# Shaping a minibinder for mouse interleukin-15

Interleukin-15 is a cytokine that supports natural killer cells and memory T cells. The target here is the mouse protein, at a site where helices and loops bring many acidic side chains together with a small nonpolar patch.

Target sequence: NWIDVRYDLEKIESLIQSIHIDTTLYTDSDFHPSCKVTAMNCFLLELQVILHEYSNMTLNETVRNVLYLANSTLSSNKNVAESGCKECEELEEKTFTEFLQSFIRIVQMFINTS

Starting minibinder, 88 residues: VSLLGEVVQAIIIAVKKGSEPEEVDEKLKEVKAILDEPGGATVSEAKHGLARLYVKQEKFAGMDNEELKEKLKEAIELLEDFLERAAS

The two are predicted to dock like this:
């Protein structure tokens, strides 16, 4: 569920205080509610980049858990085709810290509407 | 945003849109030129670009365009070869 996803994202936020992550990721900071599924999918795709780029075991275990939980929760909500939404690659690149903050906000929106 | 990152992004966009393979070939030439230039790309930049390409290769695996999937694989191989050379 989305509450467990938020918990794991907050764990990742804490972990990166001691792990140097200098990459930037496409981040939707201004997603429209009519594009929330599109935006969530972009966050999940970008989080997968971390798995391929870094080899820290604790970080990657937590990231894999986020991906598992989020995908499981989304599959119980049909992937509705959304139109007029930005492509992931059109989004501004932000630091990993900024990316996580935005990711937590969209997860909170999913929590509030479920 | 690195020069390599911009060209990798352009390749991903072109493949996603179903662009002509020749358009992607031009971008592959740009990647090769950047990677062959001394100091043209860092190891960190190449690792990031490669990570994105792997994610997209998996995302696009079901796409009905084998030529473009092959072009994506070519980009991956260019970056893998660069990283292998840098590690030796």
């Amino acid at each position: 569920n989305w509450i467990d996803v938020r918990y794991d994202l907050e764990k990742i936020e804490s972990l990166i205080q001691s792990i140097h992550i200098d990459t930037t990721l496409y981040t939707d900071s201004d997603f429209h509610p009519s594009c929330k599924v599109t935006a969530m999918n972009c966050f999940l795709l970008e989080l997968q980049v971390i798995l391929h780029e870094y080899s820290n075991m604790t970080l990657n275990e937590t990231v894999r858990n986020v991906l598992y939980l989020a995908n499981s929760t989304l599959s119980s909500n049909k992937n509705v085709a959304e139109s007029g939404c930005k492509e992931c690659e059109e989004l501004e690149e932000k630091t990993f810290t900024e990316f996580l903050q935005s990711f937590i906000r969209i997860v909170q929106m999913f929590i509030n509407t479920s | 945003v690195s020069l390599l990152g911009e060209v990798v992004q352009a390749i991903i966009i072109a493949v996603k849109k179903g662009s002509e393979p020749e358009e992607v070939d031009e971008k592959l030439k740009e990647v090769k030129a950047i990677l062959d230039e001394p100091g043209g790309a860092t190891v960190s930049e190449a690792k990031h670009g490669l990570a994105r390409l792997y994610v997209k290769q998996e995302k696009f695996a079901g796409m009905d365009n084998e030529e473009l999937k092959e072009k994506l694989k070519e980009a991956i191989e260019l970056l893998e070869d660069f990283l292998e050379r840098a590690a030796s």

The binder's third helix lies against target residues Leu45, Gln48, Val49, His52 and Glu53, while its first helix reaches the target's Tyr26, Glu87 and Glu89. All structures and binding effects are model predictions, and experiments might show something different.

Each variant makes one mutation in the baseline, meaning the best binder design so far.

## 1. What happens with serine in place of Val55?

Val55, on the binder's third helix, rests against target residues Gln48 and Val49. With serine, predicted binding is far weaker, and valine stays. The variant has no reliable bound pose, so its contacts cannot be read. A small polar side chain probably fails to cover the surface that valine buries.

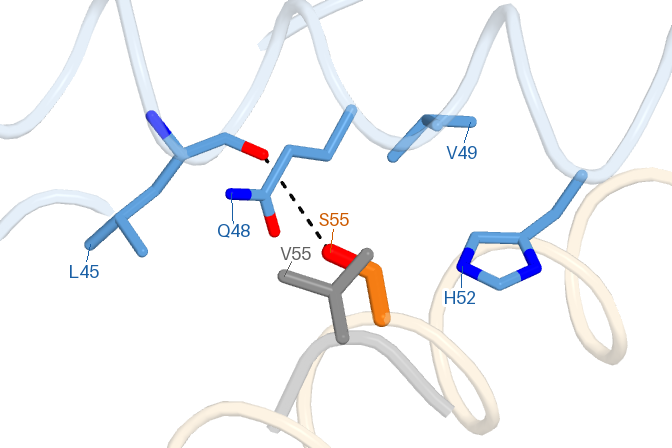
Serine (new, orange) replaces binder Val55 (old, gray), with target residues Leu45, Gln48, Val49 and His52 in blue. Only one of the repeated predictions is pictured each time, with dashes for its possible hydrogen bonds; the discussion ignores those that don't recur across predictions.

## 2. How does arginine in place of Lys47 fare?

Lys47, also on the third helix, only grazes the target's Glu53. The modelled interaction is about as strong after the mutation, so the baseline stands. Arginine does settle against Glu53, but exchanging one positive side chain for another seems to add little.

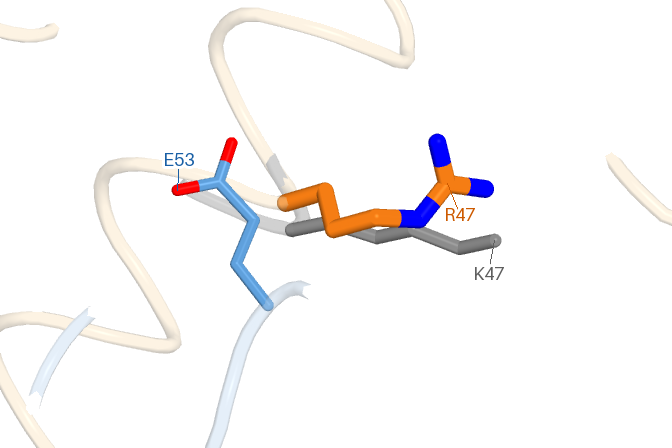
Arginine replaces binder Lys47 beside target Glu53.

## 3. What does leucine in place of Val1 do?

Val1 sits in a loop at the start of the binder and brushes target Glu93. Predicted binding hardly changes, and leucine is not kept. It makes fuller contact with Glu93, which also gains a hydrogen bond from binder His48, but these additions bring no evident benefit.

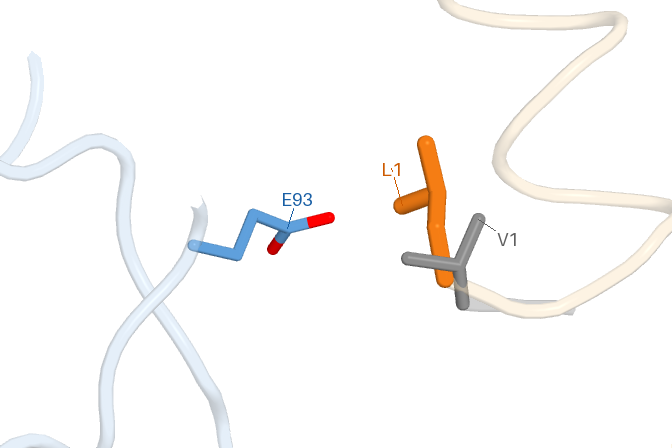
Leucine replaces binder Val1 near target Glu93.

## 4. What about arginine in place of Lys73?

Lys73 lies on the fourth helix and has no lasting contact with the target. The variant is about as good a predicted binder as the baseline, which is retained. Arginine makes no consistent contact either, which probably explains the tie.

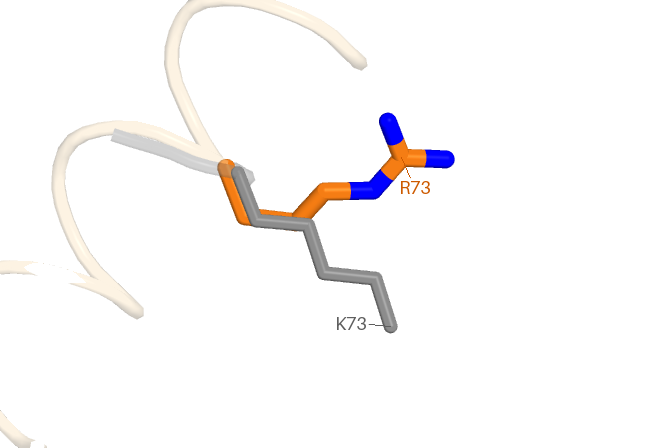
Arginine replaces binder Lys73, with no target residue close enough to draw.

## 5. What follows from asparagine in place of Tyr54?

Tyr54, on the third helix, leans against target His52. The modelled interface deteriorates sharply, so tyrosine remains. Asparagine still touches His52, and binder Arg52 even gains a hydrogen bond to the backbone of target Thr24. The likely lesson is that touching is not enough: a short amide cannot offer histidine the broad face of an aromatic ring.

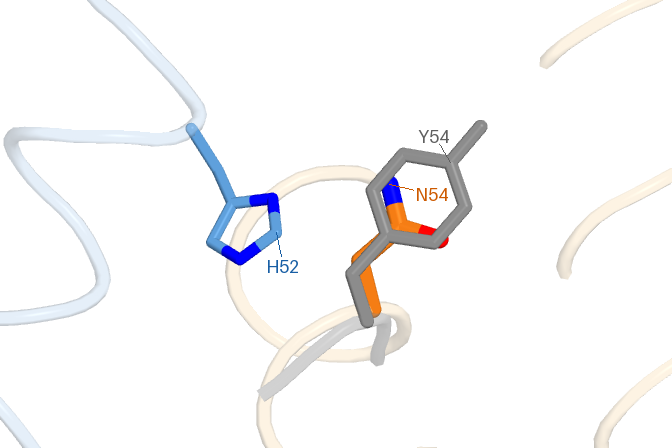
Asparagine replaces binder Tyr54 next to target His52.

## 6. How does isoleucine in place of Gln9 compare?

On the first helix, Gln9 contacts target Tyr26 and Glu89 and hydrogen bonds to the latter's backbone. The modelled interaction gets slightly stronger, and Ile9 enters the baseline.

Isoleucine keeps both neighbours without the hydrogen bond. Elsewhere, binder Arg52 bonds to the backbone of target Thr24, while binder Ile12 loses contact with target Glu89. A nonpolar side chain may suit the tyrosine ring well enough to offset these losses.

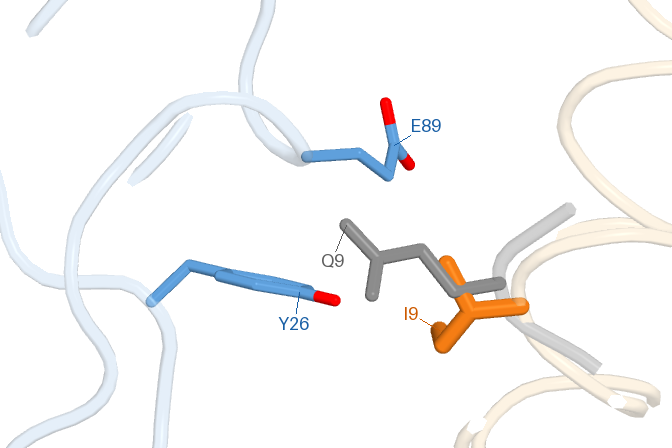
Isoleucine replaces binder Gln9 near target Tyr26 and Glu89.

## 7. What changes with phenylalanine in place of Lys59?

Lys59, on the third helix, lies against target Leu45. Predicted binding stays about level, and the mutation is set aside. Phenylalanine meets the same leucine, while binder Arg52 loses contact with target Val49. The ring apparently offers no net advantage over lysine's hydrocarbon stem.

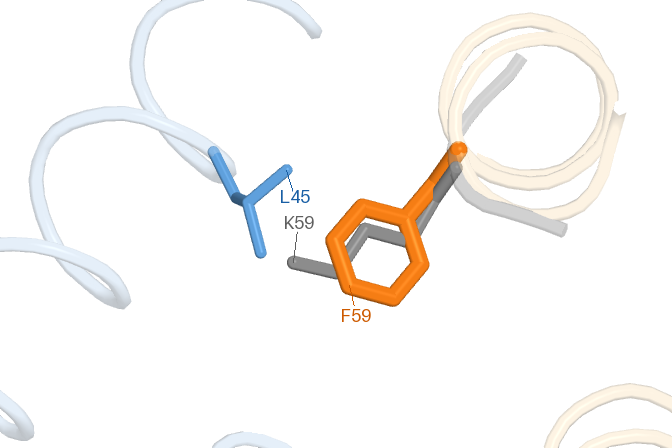
Phenylalanine replaces binder Lys59 beside target Leu45.

## 8. What is the effect of tyrosine in place of Lys56?

Lys56, another third-helix residue, forms a salt bridge with target Glu89. This variant is a better predicted binder and becomes the baseline, carrying Ile9 and Tyr56.

Tyrosine hydrogen bonds to Glu89 and presses against both it and target Leu45, which binder Val55 now reaches too. Binder Arg52 gives up its contacts with target Val49 and the Thr24 backbone. Tyrosine plausibly suits this boundary between charged and nonpolar surface, with a hydroxyl for the glutamate and a ring for the leucine.

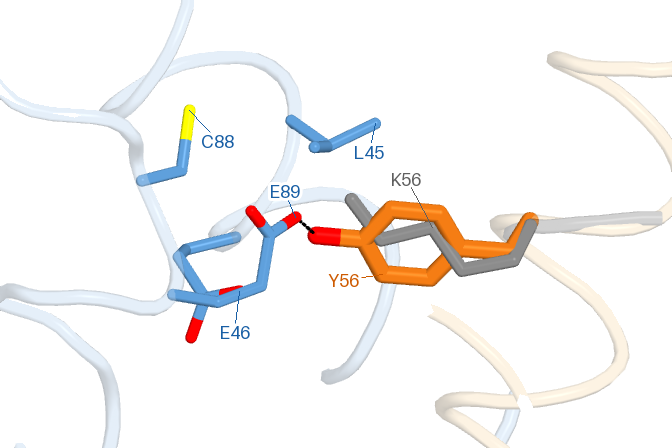
Tyrosine replaces binder Lys56 among target Leu45, Glu46, Cys88 and Glu89.

## 9. What comes of leucine in place of Lys16?

From the first helix, Lys16 makes salt bridges to target Glu87 and Glu89. The modelled interaction gets weaker, and lysine is kept. Leucine only skims Glu89. Binder Arg52 regains target Val49, but binder Lys59 loses target Leu45. Removing a positive charge from beside the acidic pair is the likeliest cost.

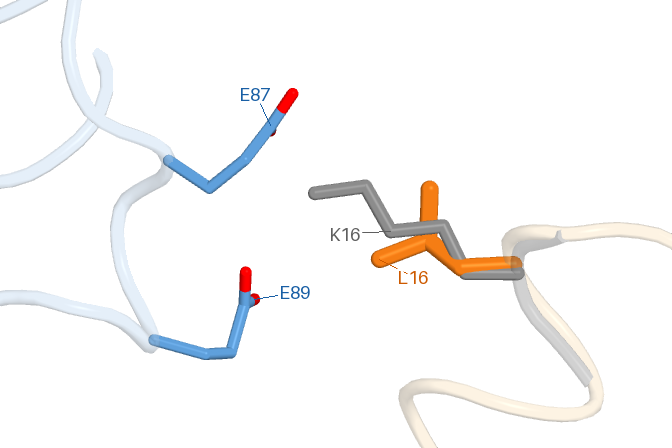
Leucine replaces binder Lys16 near target Glu87 and Glu89.

## 10. How does glutamine in place of Lys59 perform?

The baseline's Lys59 still rests on target Leu45. The modelled interface is essentially unchanged in quality, so glutamine is not adopted. It preserves the leucine contact, suggesting that this position has little need for a positive charge.

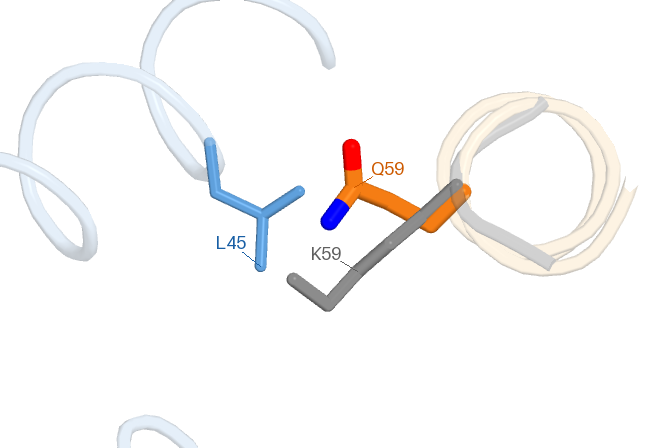
Glutamine replaces binder Lys59 next to target Leu45.

## 11. What happens with tyrosine in place of Glu58?

Glu58, on the third helix, hydrogen bonds to target His52. The result is a poorer predicted binder, and glutamate stays. Tyrosine loses that bond and makes only glancing contact with target Gln48. The cost could come from the missing bond or from a bulky ring that fits poorly here.

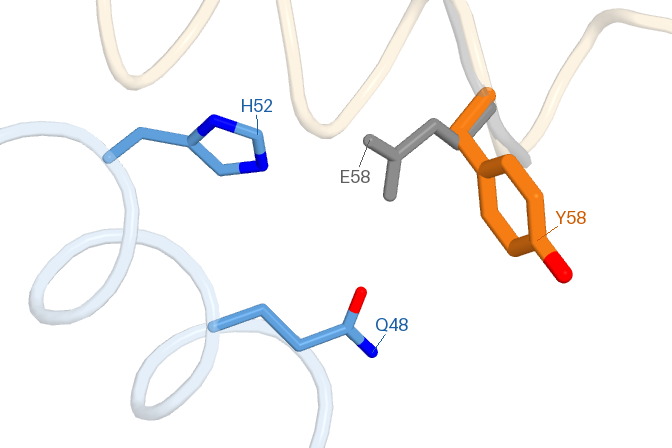
Tyrosine replaces binder Glu58 near target Gln48 and His52.

## 12. And with glutamine in place of Glu58?

This mutation exchanges the same partner of target His52 for a neutral side chain of similar size. Predicted binding is much the same, leaving the baseline as it is.

Glutamine has no persistent target contact, while binder Ala51 picks up target Val49. The hydrogen bond therefore looks dispensable, and tyrosine's setback more likely reflects its size or shape.

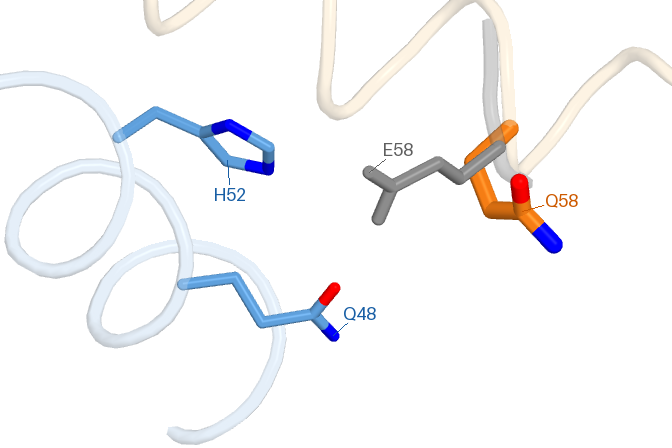
Glutamine replaces binder Glu58 near target Gln48 and His52.

## 13. What does arginine in place of His48 do?

His48, on the third helix, hydrogen bonds to the target's Thr23, Glu53 and Thr24 backbone, and also lies against Glu53. The modelled interface deteriorates, so histidine is retained.

Arginine bonds to both threonines, touches Glu53 and adds a salt bridge to target Glu93, while binder Arg52 gains target Val49. However, the hydrogen bond to Glu53 is gone. That loss, or the cost of holding a long flexible side chain still, may outweigh the new contacts.

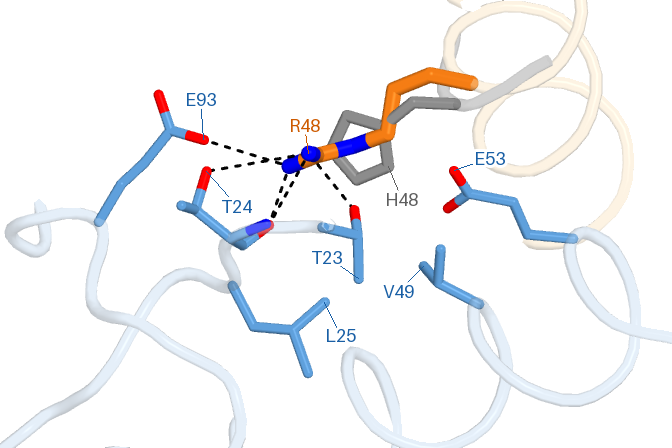
Arginine replaces binder His48 among target Thr23, Thr24, Leu25, Val49, Glu53 and Glu93.

## 14. How does leucine in place of Lys59 fare?

Here the lysine touching target Leu45 gives way to a branched nonpolar side chain. Predicted binding is slightly stronger, and Leu59 joins Ile9 and Tyr56 in the baseline.

The new leucine scarcely reaches Leu45. Binder Arg52 gains target Val49, and binder His48 loses its bond to the backbone of target Thr24. These contacts do not clearly explain the gain. Leucine's preference for helices may contribute, whereas nonpolar character alone seems insufficient, given phenylalanine's tie on an earlier baseline.

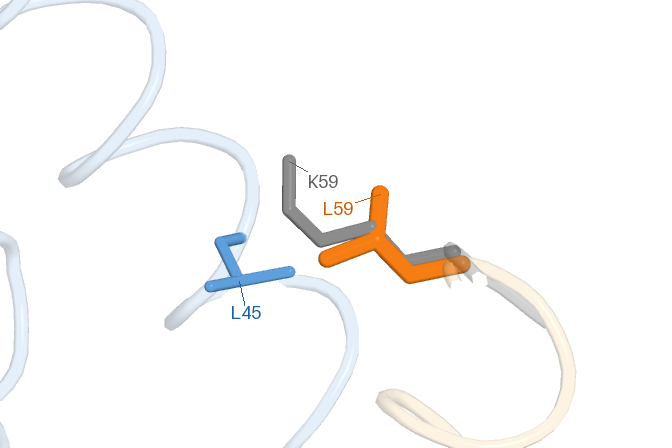
Leucine replaces binder Lys59 beside target Leu45.

## 15. What about leucine in place of Ala14?

Ala14, on the first helix, makes no regular contact with the target. The modelled interaction holds roughly steady, and alanine stays.

Leucine also finds no stable partner. Elsewhere, binder His48 recovers its bond to the target's Thr24 backbone, binder Leu59 settles on target Leu45, and binder Arg52 trades target Val49 for a salt bridge with target Glu93. These shifts seem to have little net effect.

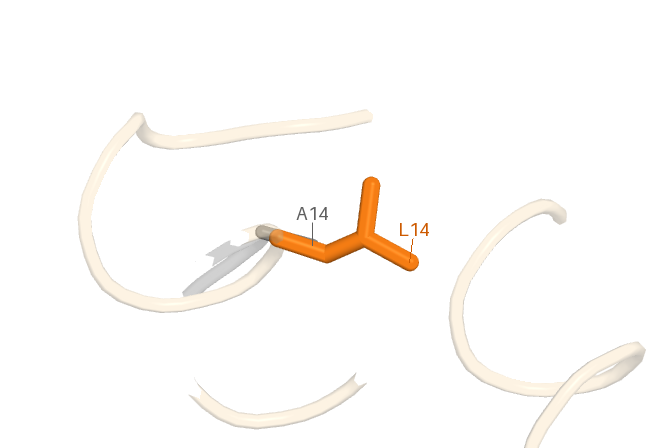
Leucine replaces binder Ala14, with no target residue near enough to show.

## 16. What does arginine in place of Lys73 do on this baseline?

Lys73 on the fourth helix still has no settled contact with the target. This time predicted binding is slightly weaker, and lysine remains. Arginine also stays out of the interface, and the contacts elsewhere shift just as they do with Leu14. Since that variant ties, the contacts do not explain this small decline.

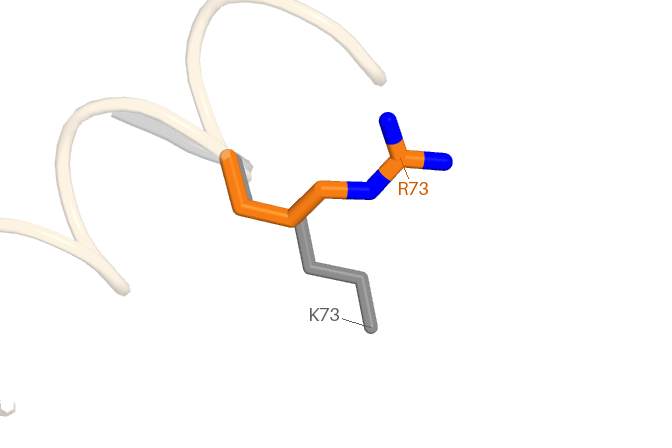
Arginine replaces binder Lys73, with no target residue within drawing range.

## What does this target want from a binder?

The best design combines isoleucine in place of Gln9, tyrosine in place of Lys56 and leucine in place of Lys59. It is a far better predicted binder than the start, and its interface is modelled with confidence.

Final sequence: VSLLGEVVIAIIIAVKKGSEPEEVDEKLKEVKAILDEPGGATVSEAKHGLARLYVYQELFAGMDNEELKEKLKEAIELLEDFLERAAS

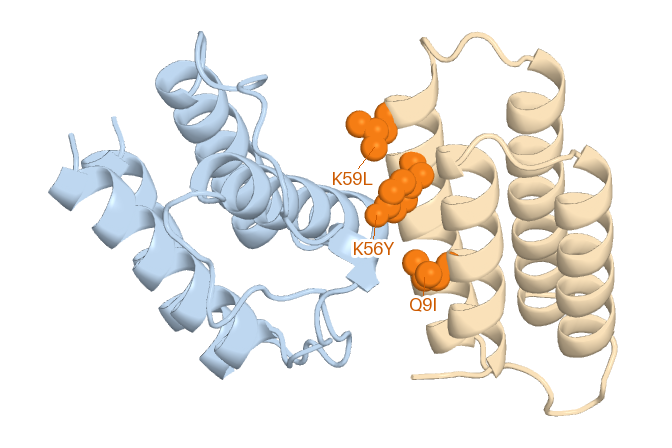
The final complex has the target in pale blue and the binder in pale orange, with the changed side chains Ile9, Tyr56 and Leu59 as orange spheres.

The predictions favor a helix that covers the target's Leu45, Gln48, Val49 and His52 with nonpolar and aromatic side chains. Binder Val55 and Tyr54 appear central, since small polar replacements cause the largest predicted losses. Beside them, binder Ala51 sits against target His52 and Glu53, and binder Arg52 touches target Tyr26 and Val49 while pairing with Glu46, though neither position is varied here.

Around that core, the acidic surface favors particular partners: positive Lys16 on the binder for target Glu87 and Glu89, compact His48 for target Thr23 and Glu53, and Tyr56 to span target Glu89 and Leu45. Smaller predicted gains come from aliphatic side chains, Ile9 against target Tyr26 and Leu59 at the edge of the interface.

The predictions argue against small polar residues at binder positions 54 and 55, a nonpolar residue at 16, arginine at 48 and a bulky ring at 58. The mutations tried away from the interface bring no benefit, and how well a side chain fits its neighbours appears to matter more than how many it touches.